Researcher: The target is a DUF2867 domain-containing protein from Nocardioides gansuensis, possibly a single domain of it: MDPALQDPFFRRLREQHPDVEIVMLPPEHTGDPGLPPATVGQCLAAQRHADAVLDAVAGRLGLETSSRIGFWWQQRHPLVRRWVVRTRFEDLGDEQRGDGSVDVLRSLGNLLLELRWDARPTGNQPPELTALAGPVRLVARAAPYAVGLQVVGQPFYLTEPVIAQVAEQGAPA

The starting design is a 71-residue minibinder: SEDDLPVVILIEETKPKPDDPGRTETLRALVFAPNKAQADAFIADAYALGDARFDVPGYGVEILATERLPN

Modelled complex:
């Protein structure tokens, strides 16, 4: 059986794109993460910083964020994770005024440049930008009447006890 | 033209484990598109599928690399 058909995401893409070949790769879990183990304090600081970035951007644009979703995003190395916070700017326009998402994305990109982030369009569709400031990456993509945003912190080598303790102490909302 | 060259895409899906949503698993694939137009369409649809699950903690789709094949 084709391994791509065992996962709903890849199965759907195979169905949508019959002329594209999808080759599933084996897991990569080799070697030294190349990082010292992160402390709980570093993890909590990264969580707070990601929220601060979203608060600053939203405040400067005069927009409110939707409910935020945060999680530790596993990287290629299975013991390396990055803190990710996702949210949206929603209700950007309507049928009468048109879809405001691309205009908001442009305003966001200009703001990030004013704030000295290395902000660039990715060239992907739908319109998308990526921006860097030190260890933090921001990705934003236009959607119908909305802009989806995520802030991605620096990579950390996380052991299971540290992940559990960080989850128990929580992060600011 | 370079737009007619095949394109390889390295794509990653991260998703919560079915029996342990506090943990995630990552699936990676190489995707071979016949040309740039089909690669761009694939990427757009991949992001659309990922964006449909934007509110799912631990779920994500990322294009890690895109490269034209010279032959």
């Amino acid at each position: 059986m084709d391994p791509a058909l065992q996962d709903p995401f890849f199965r759907r893409l195979r169905e949508q794109h019959p002329d594209v070949e999808i080759v599933m790769l084996p897991p990569e879990h080799t070697g030294d993460p190349g990082l010292p183990p992160a402390t709980v304090g570093q993890c909590l600081a990264a969580q707070r910083h990601a929220d601060a970035v979203l608060d600053a951007v939203a405040g400067r644009l005069g927009l409110e964020t939707s409910s935020r979703i945060g999680f530790w995003w596993q990287q290629r190395h299975p013991l390396v994770r990055r803190w990710v916070v996702r949210t949206r700017f929603e209700d950007l326009g309507d049928e009468q005024r048109g879809d405001g998402s691309v205009d908001v994305l442009r305003s966001l990109g200009n703001l990030l440049l004013e704030l000295r982030w290395d902000a660039r369009p990715t060239g992907n569709q739908p319109p998308e930008l990526t921006a860097l400031a030190g260890p933090v990456r921001l990705v934003a993509r236009a959607a119908p009447y909305a802009v989806g945003l995520q802030v991605v912190g620096q990579p950390f080598y996380l052991t299971e006890p540290v992940i559990a303790q960080v989850a128990e102490q929580g992060a600011p909302a | 033209s370079e737009d007619d060259l095949p394109v390889v895409i390295l794509i990653e899906e991260t998703k919560p484990k079915p029996d342990d949503p506090g943990r995630t698993e990552t699936l990676r694939a190489l995707v071979f598109a016949p040309n740039k137009a089909q690669a761009d369409a694939f990427i757009a649809d991949a992001y659309a599928l990922g964006d449909a699950r934007f509110d799912v903690p631990g779920y994500g789709v990322e294009i890690l690399a895109t490269e034209r094949l010279p032959n």

Where does it sit?

Modeller: Its second strand pairs with the target's backbone at Glu21, Val23 and Leu25. Its strands and helix cover a hydrophobic patch around target Phe9, Phe10 and Leu13, while other contacts reach target Trp73, Arg86 and Arg88. All structures and binding effects here, however believable, are predictions and not measurements.

Researcher: What does E13A/L27I do?

Modeller: Binder Glu13, on the first strand, lies against target Phe9 and Phe10, near the like-charged Asp7, which second-strand Leu27 touches. The predicted effect is neutral. Ala13 keeps both aromatic contacts, and Ile27 meets target Phe10. Removing the apparent repulsion brings no net gain in this pair, so the starting design remains the current lead.

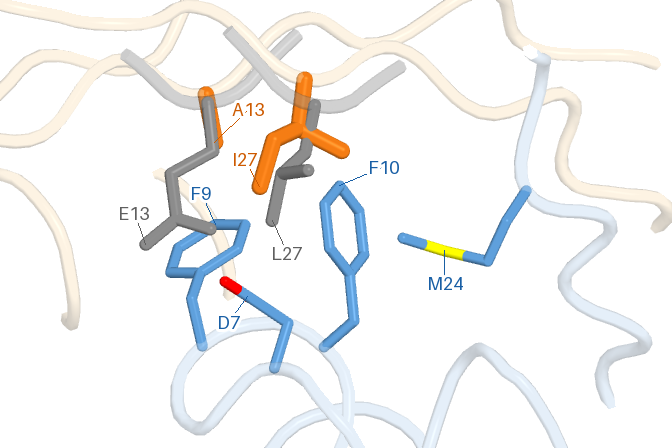
E13A/L27I near target Asp7, Phe9 and Phe10, with old side chains gray, new ones orange and target residues blue. Throughout, dashed lines are the polar contacts of just the one model drawn; the text goes by what most predictions agree on, which may be fewer bonds.

Researcher: What about F54V?

Modeller: Binder Phe54, in a loop, rests on target Arg86, Thr87, Arg88 and Gly148. The mutant ties in silico. Valine reaches only Arg86, and binder Asp55 loses its salt bridge to target Arg88, suggesting that these lost contacts are dispensable.

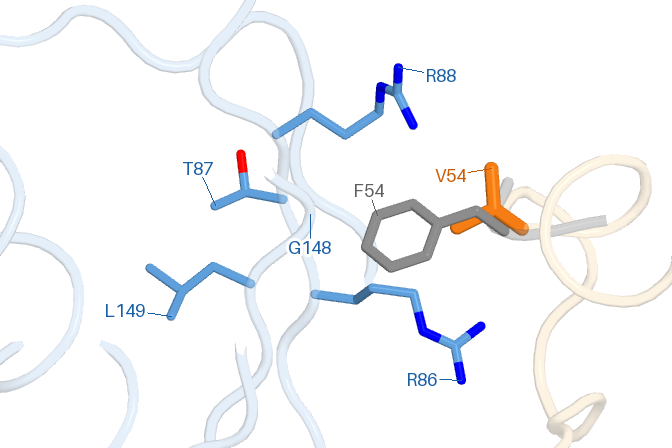
F54V beside target Arg86, Thr87, Arg88 and Gly148.

Researcher: And E13R?

Modeller: This reverses the charge of binder Glu13, beside target Asp7, Phe9 and Phe10. The prediction is essentially unchanged. Arginine keeps both ring contacts and forms a salt bridge with Asp7, but binder Asp55 loses its bridge, possibly offsetting that gain.

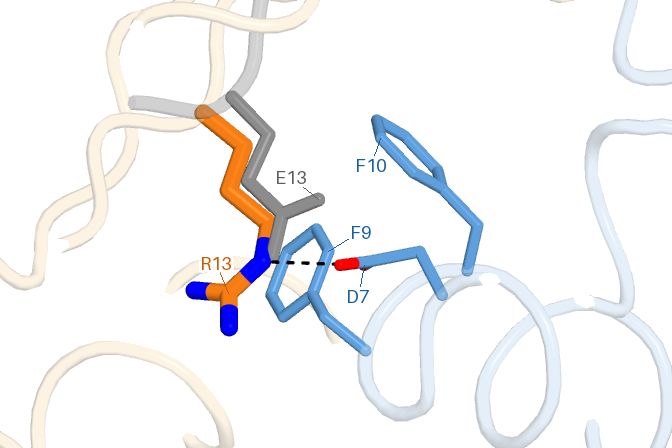
E13R with target Asp7, Phe9 and Phe10.

Researcher: How does L10F fare?

Modeller: Leu10, on the binder's first strand, only grazes target Leu25. This mutant matches the current lead in silico. The larger ring settles against Leu25, but extra packing there seems to add little.

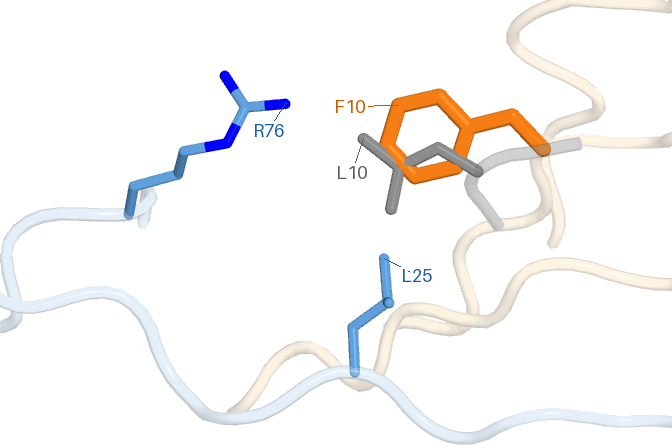
L10F near target Leu25 and Arg76.

Researcher: What happens with F54R/D55G?

Modeller: In the binder loop, Phe54 covers the target stretch around Arg86, while Asp55 touches target Ile69 and pairs with Arg88. The computed result is a tie. Arg54 lies against Arg88 despite their like charges, and binder Asp51 switches its salt bridge from target Arg141 to Arg88, which may compensate.

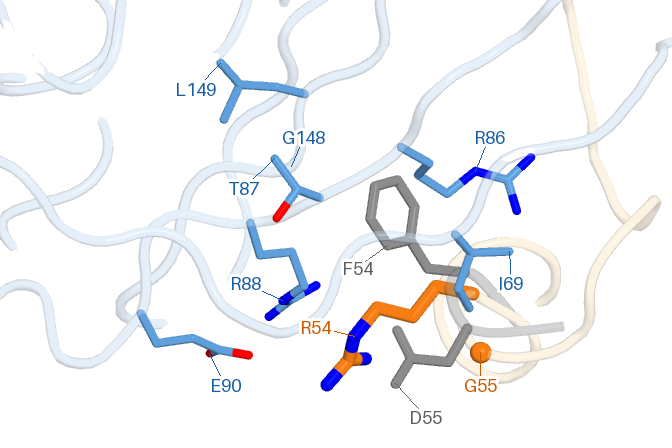
F54R/D55G with target Ile69, Arg86 and Arg88.

Researcher: And E13N/P57Y?

Modeller: Binder Glu13 contacts target Phe9 and Phe10, and loop residue Pro57 contacts target Ile69. Together the swaps have a neutral predicted effect. Asn13 retains Phe9, while Tyr57 meets target Pro8 and Phe9. Contacts come and go elsewhere too, suggesting a different but comparable fit.

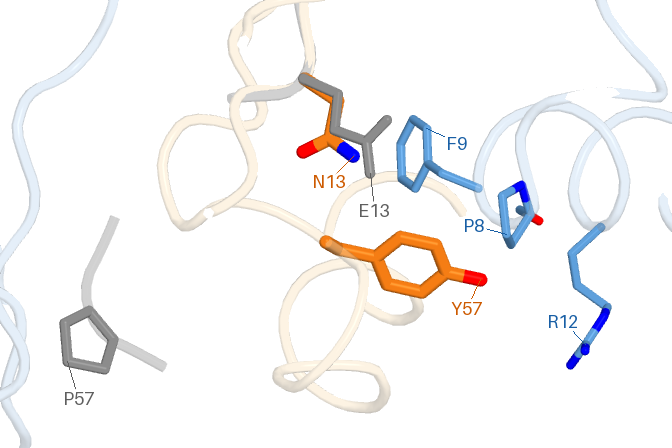
E13N/P57Y near target Pro8, Phe9 and Arg12, with the old binder laid onto the new pose.

Researcher: What does E12I change?

Modeller: Glu12, on the binder's first strand, brushes target Trp73. The mutant comes out level in silico. Isoleucine finds no lasting partner, so its hydrophobic surface probably goes unused. Binder Arg28 gains a salt bridge to target Glu28, while binder Asp55 loses its own.

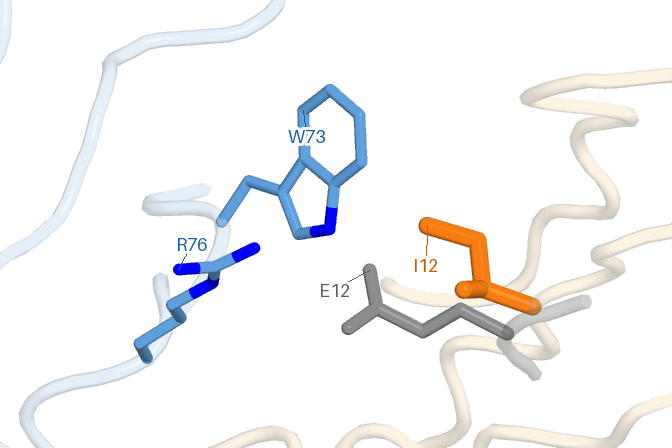
E12I near target Trp73 and Arg76.

Researcher: What about T14Q?

Modeller: Thr14, on the same strand, touches target Trp73 and hydrogen-bonds to it. The mutant outperforms the starting design in silico and becomes the current lead. Gln14 lies along target Trp73 and Gln74 and bonds to the Gln74 backbone, while binder Glu12 gains a hydrogen bond to Trp73. Glutamine's longer reach likely explains the benefit.

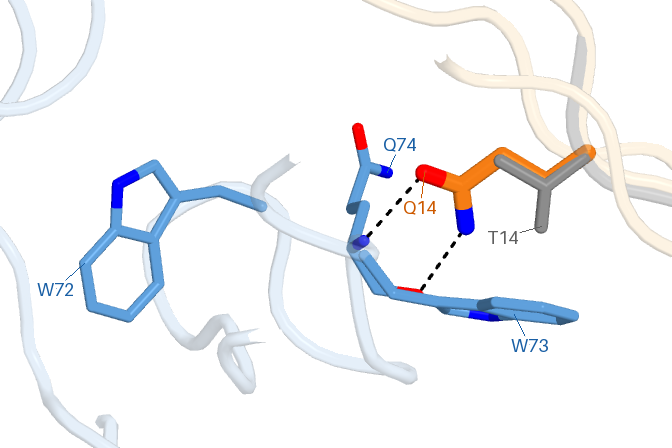
T14Q with target Trp72, Trp73 and Gln74.

Researcher: How does E12R/P34K fare?

Modeller: Binder Glu12 now has that bond to target Trp73, and loop residue Pro34 touches target Asp19. The predicted effect is positive, so both swaps join the current lead. Arg12 hardly reaches Trp73, and Lys34 has no stable contact. Elsewhere, binder Thr24 bonds to target Gln74, and binder Arg28 leaves the like-charged target Arg76 for Pro26 and Glu28. The benefit may be indirect, and neither swap can be credited alone.

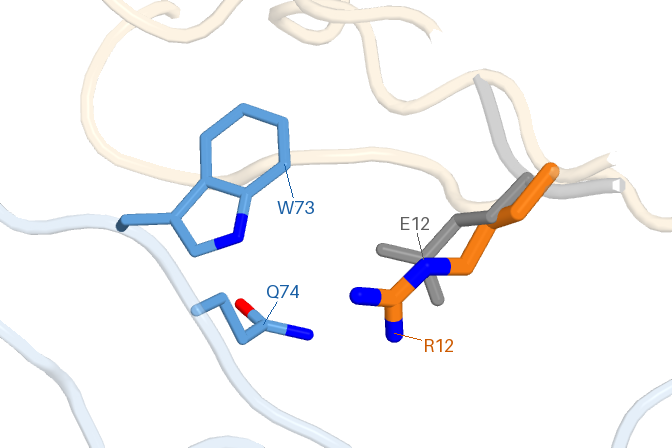
E12R near target Trp73 and Gln74.

Researcher: And R12M/Y47F?

Modeller: Binder Arg12 skims target Trp73; Tyr47, on the helix, hydrogen-bonds to target Asn124 and touches Pro126 and Arg141. The mutant performs like the current lead in silico. Met12 rests on Trp73, while Phe47 loses the hydrogen bond but contacts target Asn124, Glu128 and Arg141. The hydroxyl may be dispensable, or the swaps may cancel.

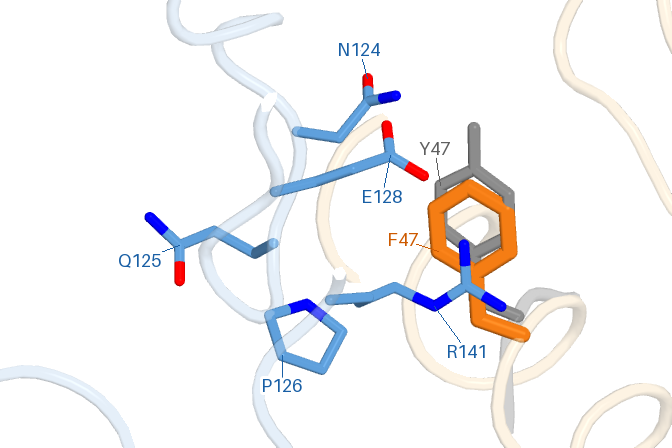
Y47F among target Asn124, Pro126, Glu128 and Arg141.

Researcher: What does E62Y do?

Modeller: Glu62, on the binder's third strand, leans on target Trp73. The predicted effect is strongly negative. Tyrosine keeps that contact and adds a hydrogen bond to target Arg86, while binder Pro57 loses target Phe71. These contacts don't explain so large a drop. Losing the negative charge may matter, since Glu62 pairs with target Arg137 in the starting design.

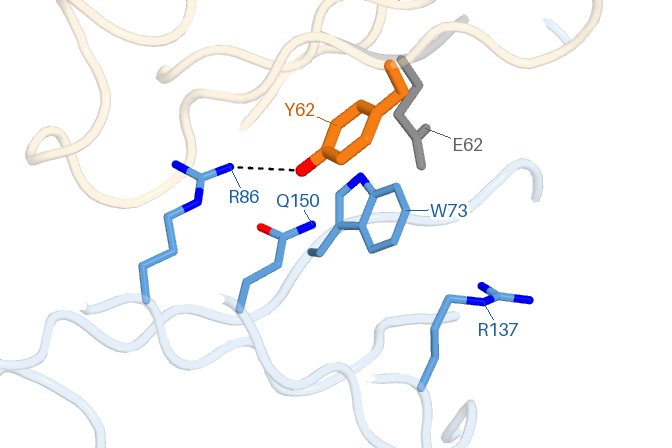
E62Y with target Trp73, Arg86 and Arg137.

Researcher: What about I11L?

Modeller: Ile11, on the binder's first strand, sits against target Phe9 and Phe10. The swap makes no appreciable predicted difference. Leucine touches the same rings, so either aliphatic shape appears to fit.

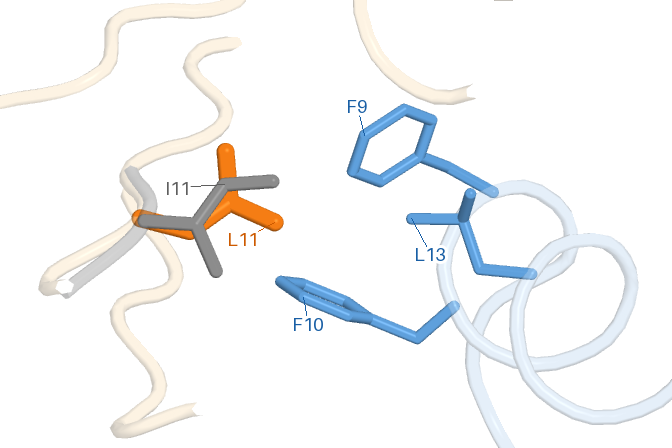
I11L beside target Phe9, Phe10 and Leu13.

Researcher: And P6E/F54R?

Modeller: Both are binder loop positions: Pro6 has no persistent contact, while Phe54 spans target Arg86 to Arg88, Gly148 and Leu149. The mutant underperforms in silico. Glu6 finds no partner; Arg54 bonds to Arg86 through its backbone but packs only against the like-charged Arg88, which trades binder Asp55 for Asp51. Repulsion and lost packing could contribute, but F54R is tolerated alongside D55G, so the context or P6E may be responsible.

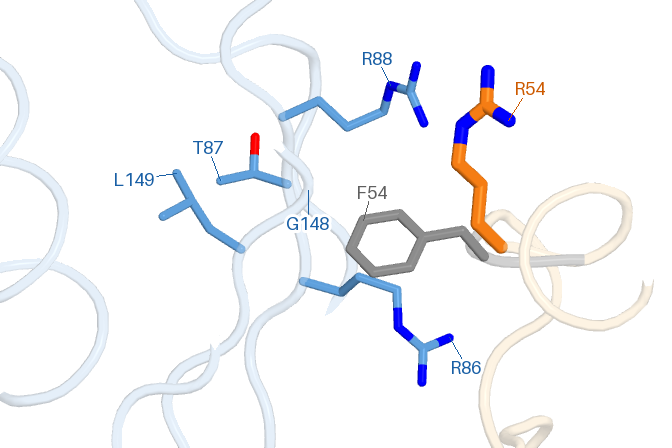
F54R with target Arg86, Arg88, Gly148 and Leu149.

Researcher: How does E13G fare?

Modeller: In the current lead, Glu13 touches target Phe9 and remains near Asp7. Here the predicted effect is negative. Glycine makes no lasting contact, and binder Ala46 also loses Phe9. Since alanine, arginine and asparagine all keep position 13 against Phe9 in earlier, neutral mutants, the likely problem is having no side chain, which may also loosen the strand.

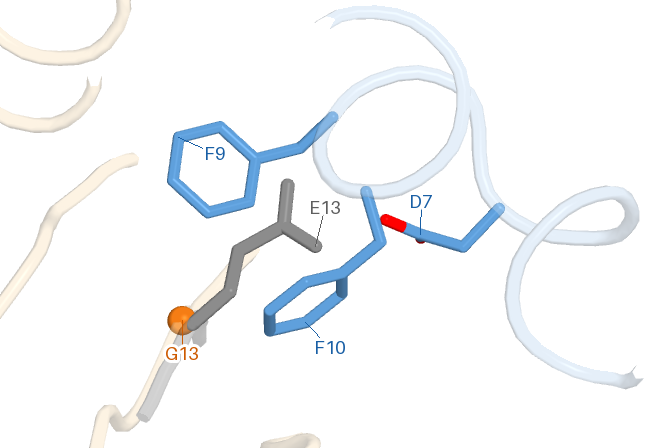
E13G near target Asp7, Phe9 and Phe10.

Researcher: What does F32Y change?

Modeller: Phe32, on the binder's second strand, pairs backbones with target Glu21 and lays its ring over Glu21 and Val23. In silico, the mutant is on a par with the current lead. Tyrosine preserves all of this, and its hydroxyl apparently adds nothing.

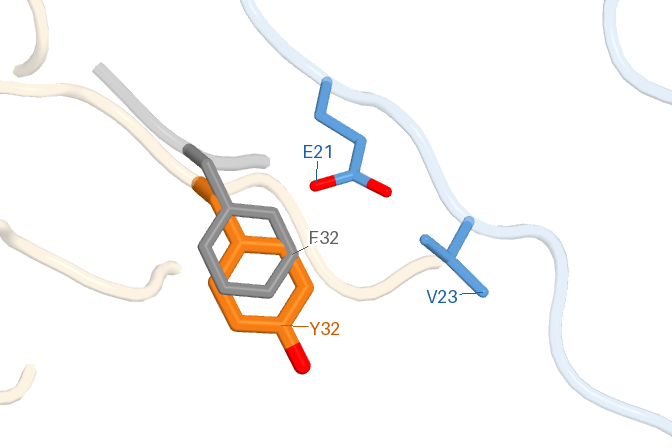
F32Y beside target Glu21 and Val23.

Researcher: What happens with F42V/Y59E?

Modeller: Phe42, on the binder's helix, nestles among target Leu13, His17, Val20 and Ile22; loop residue Tyr59 bonds through its backbone to target Arg86. This pair underperforms the current lead in silico. Glu59 keeps the backbone bond, but Val42 no longer reaches Val20 or Ile22. An underfilled hydrophobic pocket is a plausible cause, though neither swap is isolated.

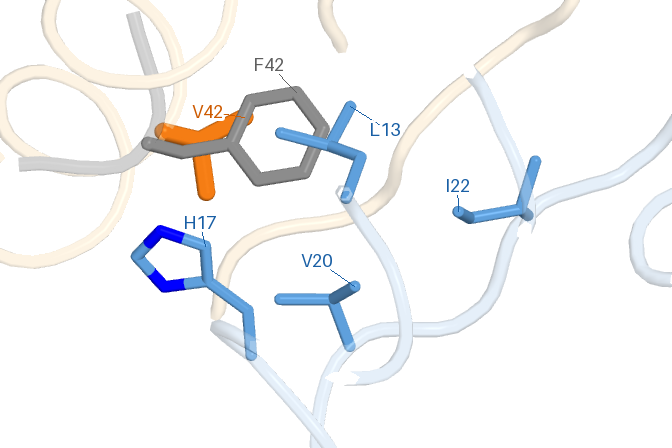
F42V among target Leu13, His17, Val20 and Ile22.

Researcher: And G22N/F32L?

Modeller: Binder Gly22, in a loop, makes a backbone hydrogen bond to target Arg81, and binder Phe32 covers target Glu21 and Val23. The mutant outperforms the current lead in silico, and both swaps are kept. Asn22 and Leu32 preserve the backbone bonds to Arg81 and Glu21, while the ring's packing disappears. The contacts don't explain the gain or show which swap supplies it.

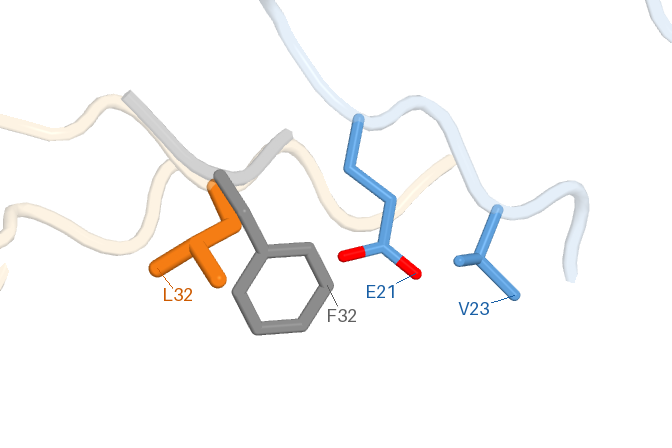
F32L beside target Glu21 and Val23.

Researcher: Which design is best overall?

Modeller: The one carrying E12R/T14Q/G22N/F32L/P34K, which far outperforms the start in silico and has a confidently predicted interface: SEDDLPVVILIREQKPKPDDPNRTETLRALVLAKNKAQADAFIADAYALGDARFDVPGYGVEILATERLPN

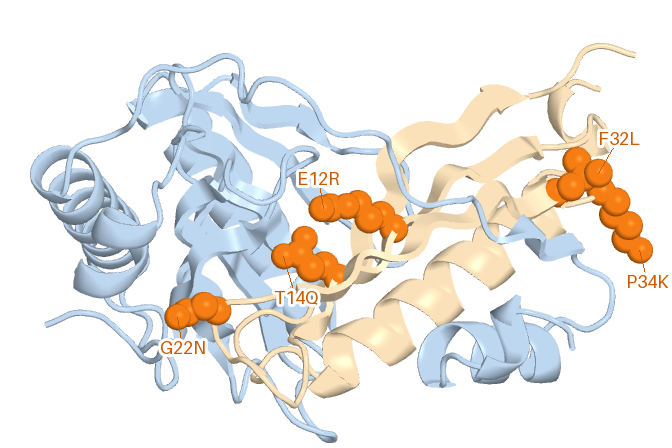
The final complex, with the target pale blue, the binder pale orange and side chains that differ from the start as orange spheres.

Researcher: So what does this target want from a binder?

Modeller: The predictions favor a strand that pairs through binder positions 28, 30 and 32 with target Leu25, Val23 and Glu21, with no need for a ring at 32. Beside it, hydrophobic binder residues Ile11, Phe42, Ala46 and Leu49 cover the target patch around Phe9 and Leu13. Leucine also serves at 11, while 42 probably needs bulk. The clearest single gain is glutamine at 14, reaching the backbone of target Gln74. Binder Arg12 with Lys34, and Asn22 with Leu32, are supported only as pairs.

The predictions also favor keeping glutamate at binder position 62 and some side chain at 13. They disfavor tyrosine at 62 above all, along with glycine at 13 and the pairs F42V/Y59E and P6E/F54R. An added salt bridge or packing contact, as with E13R or L10F, does not by itself ensure better predicted binding.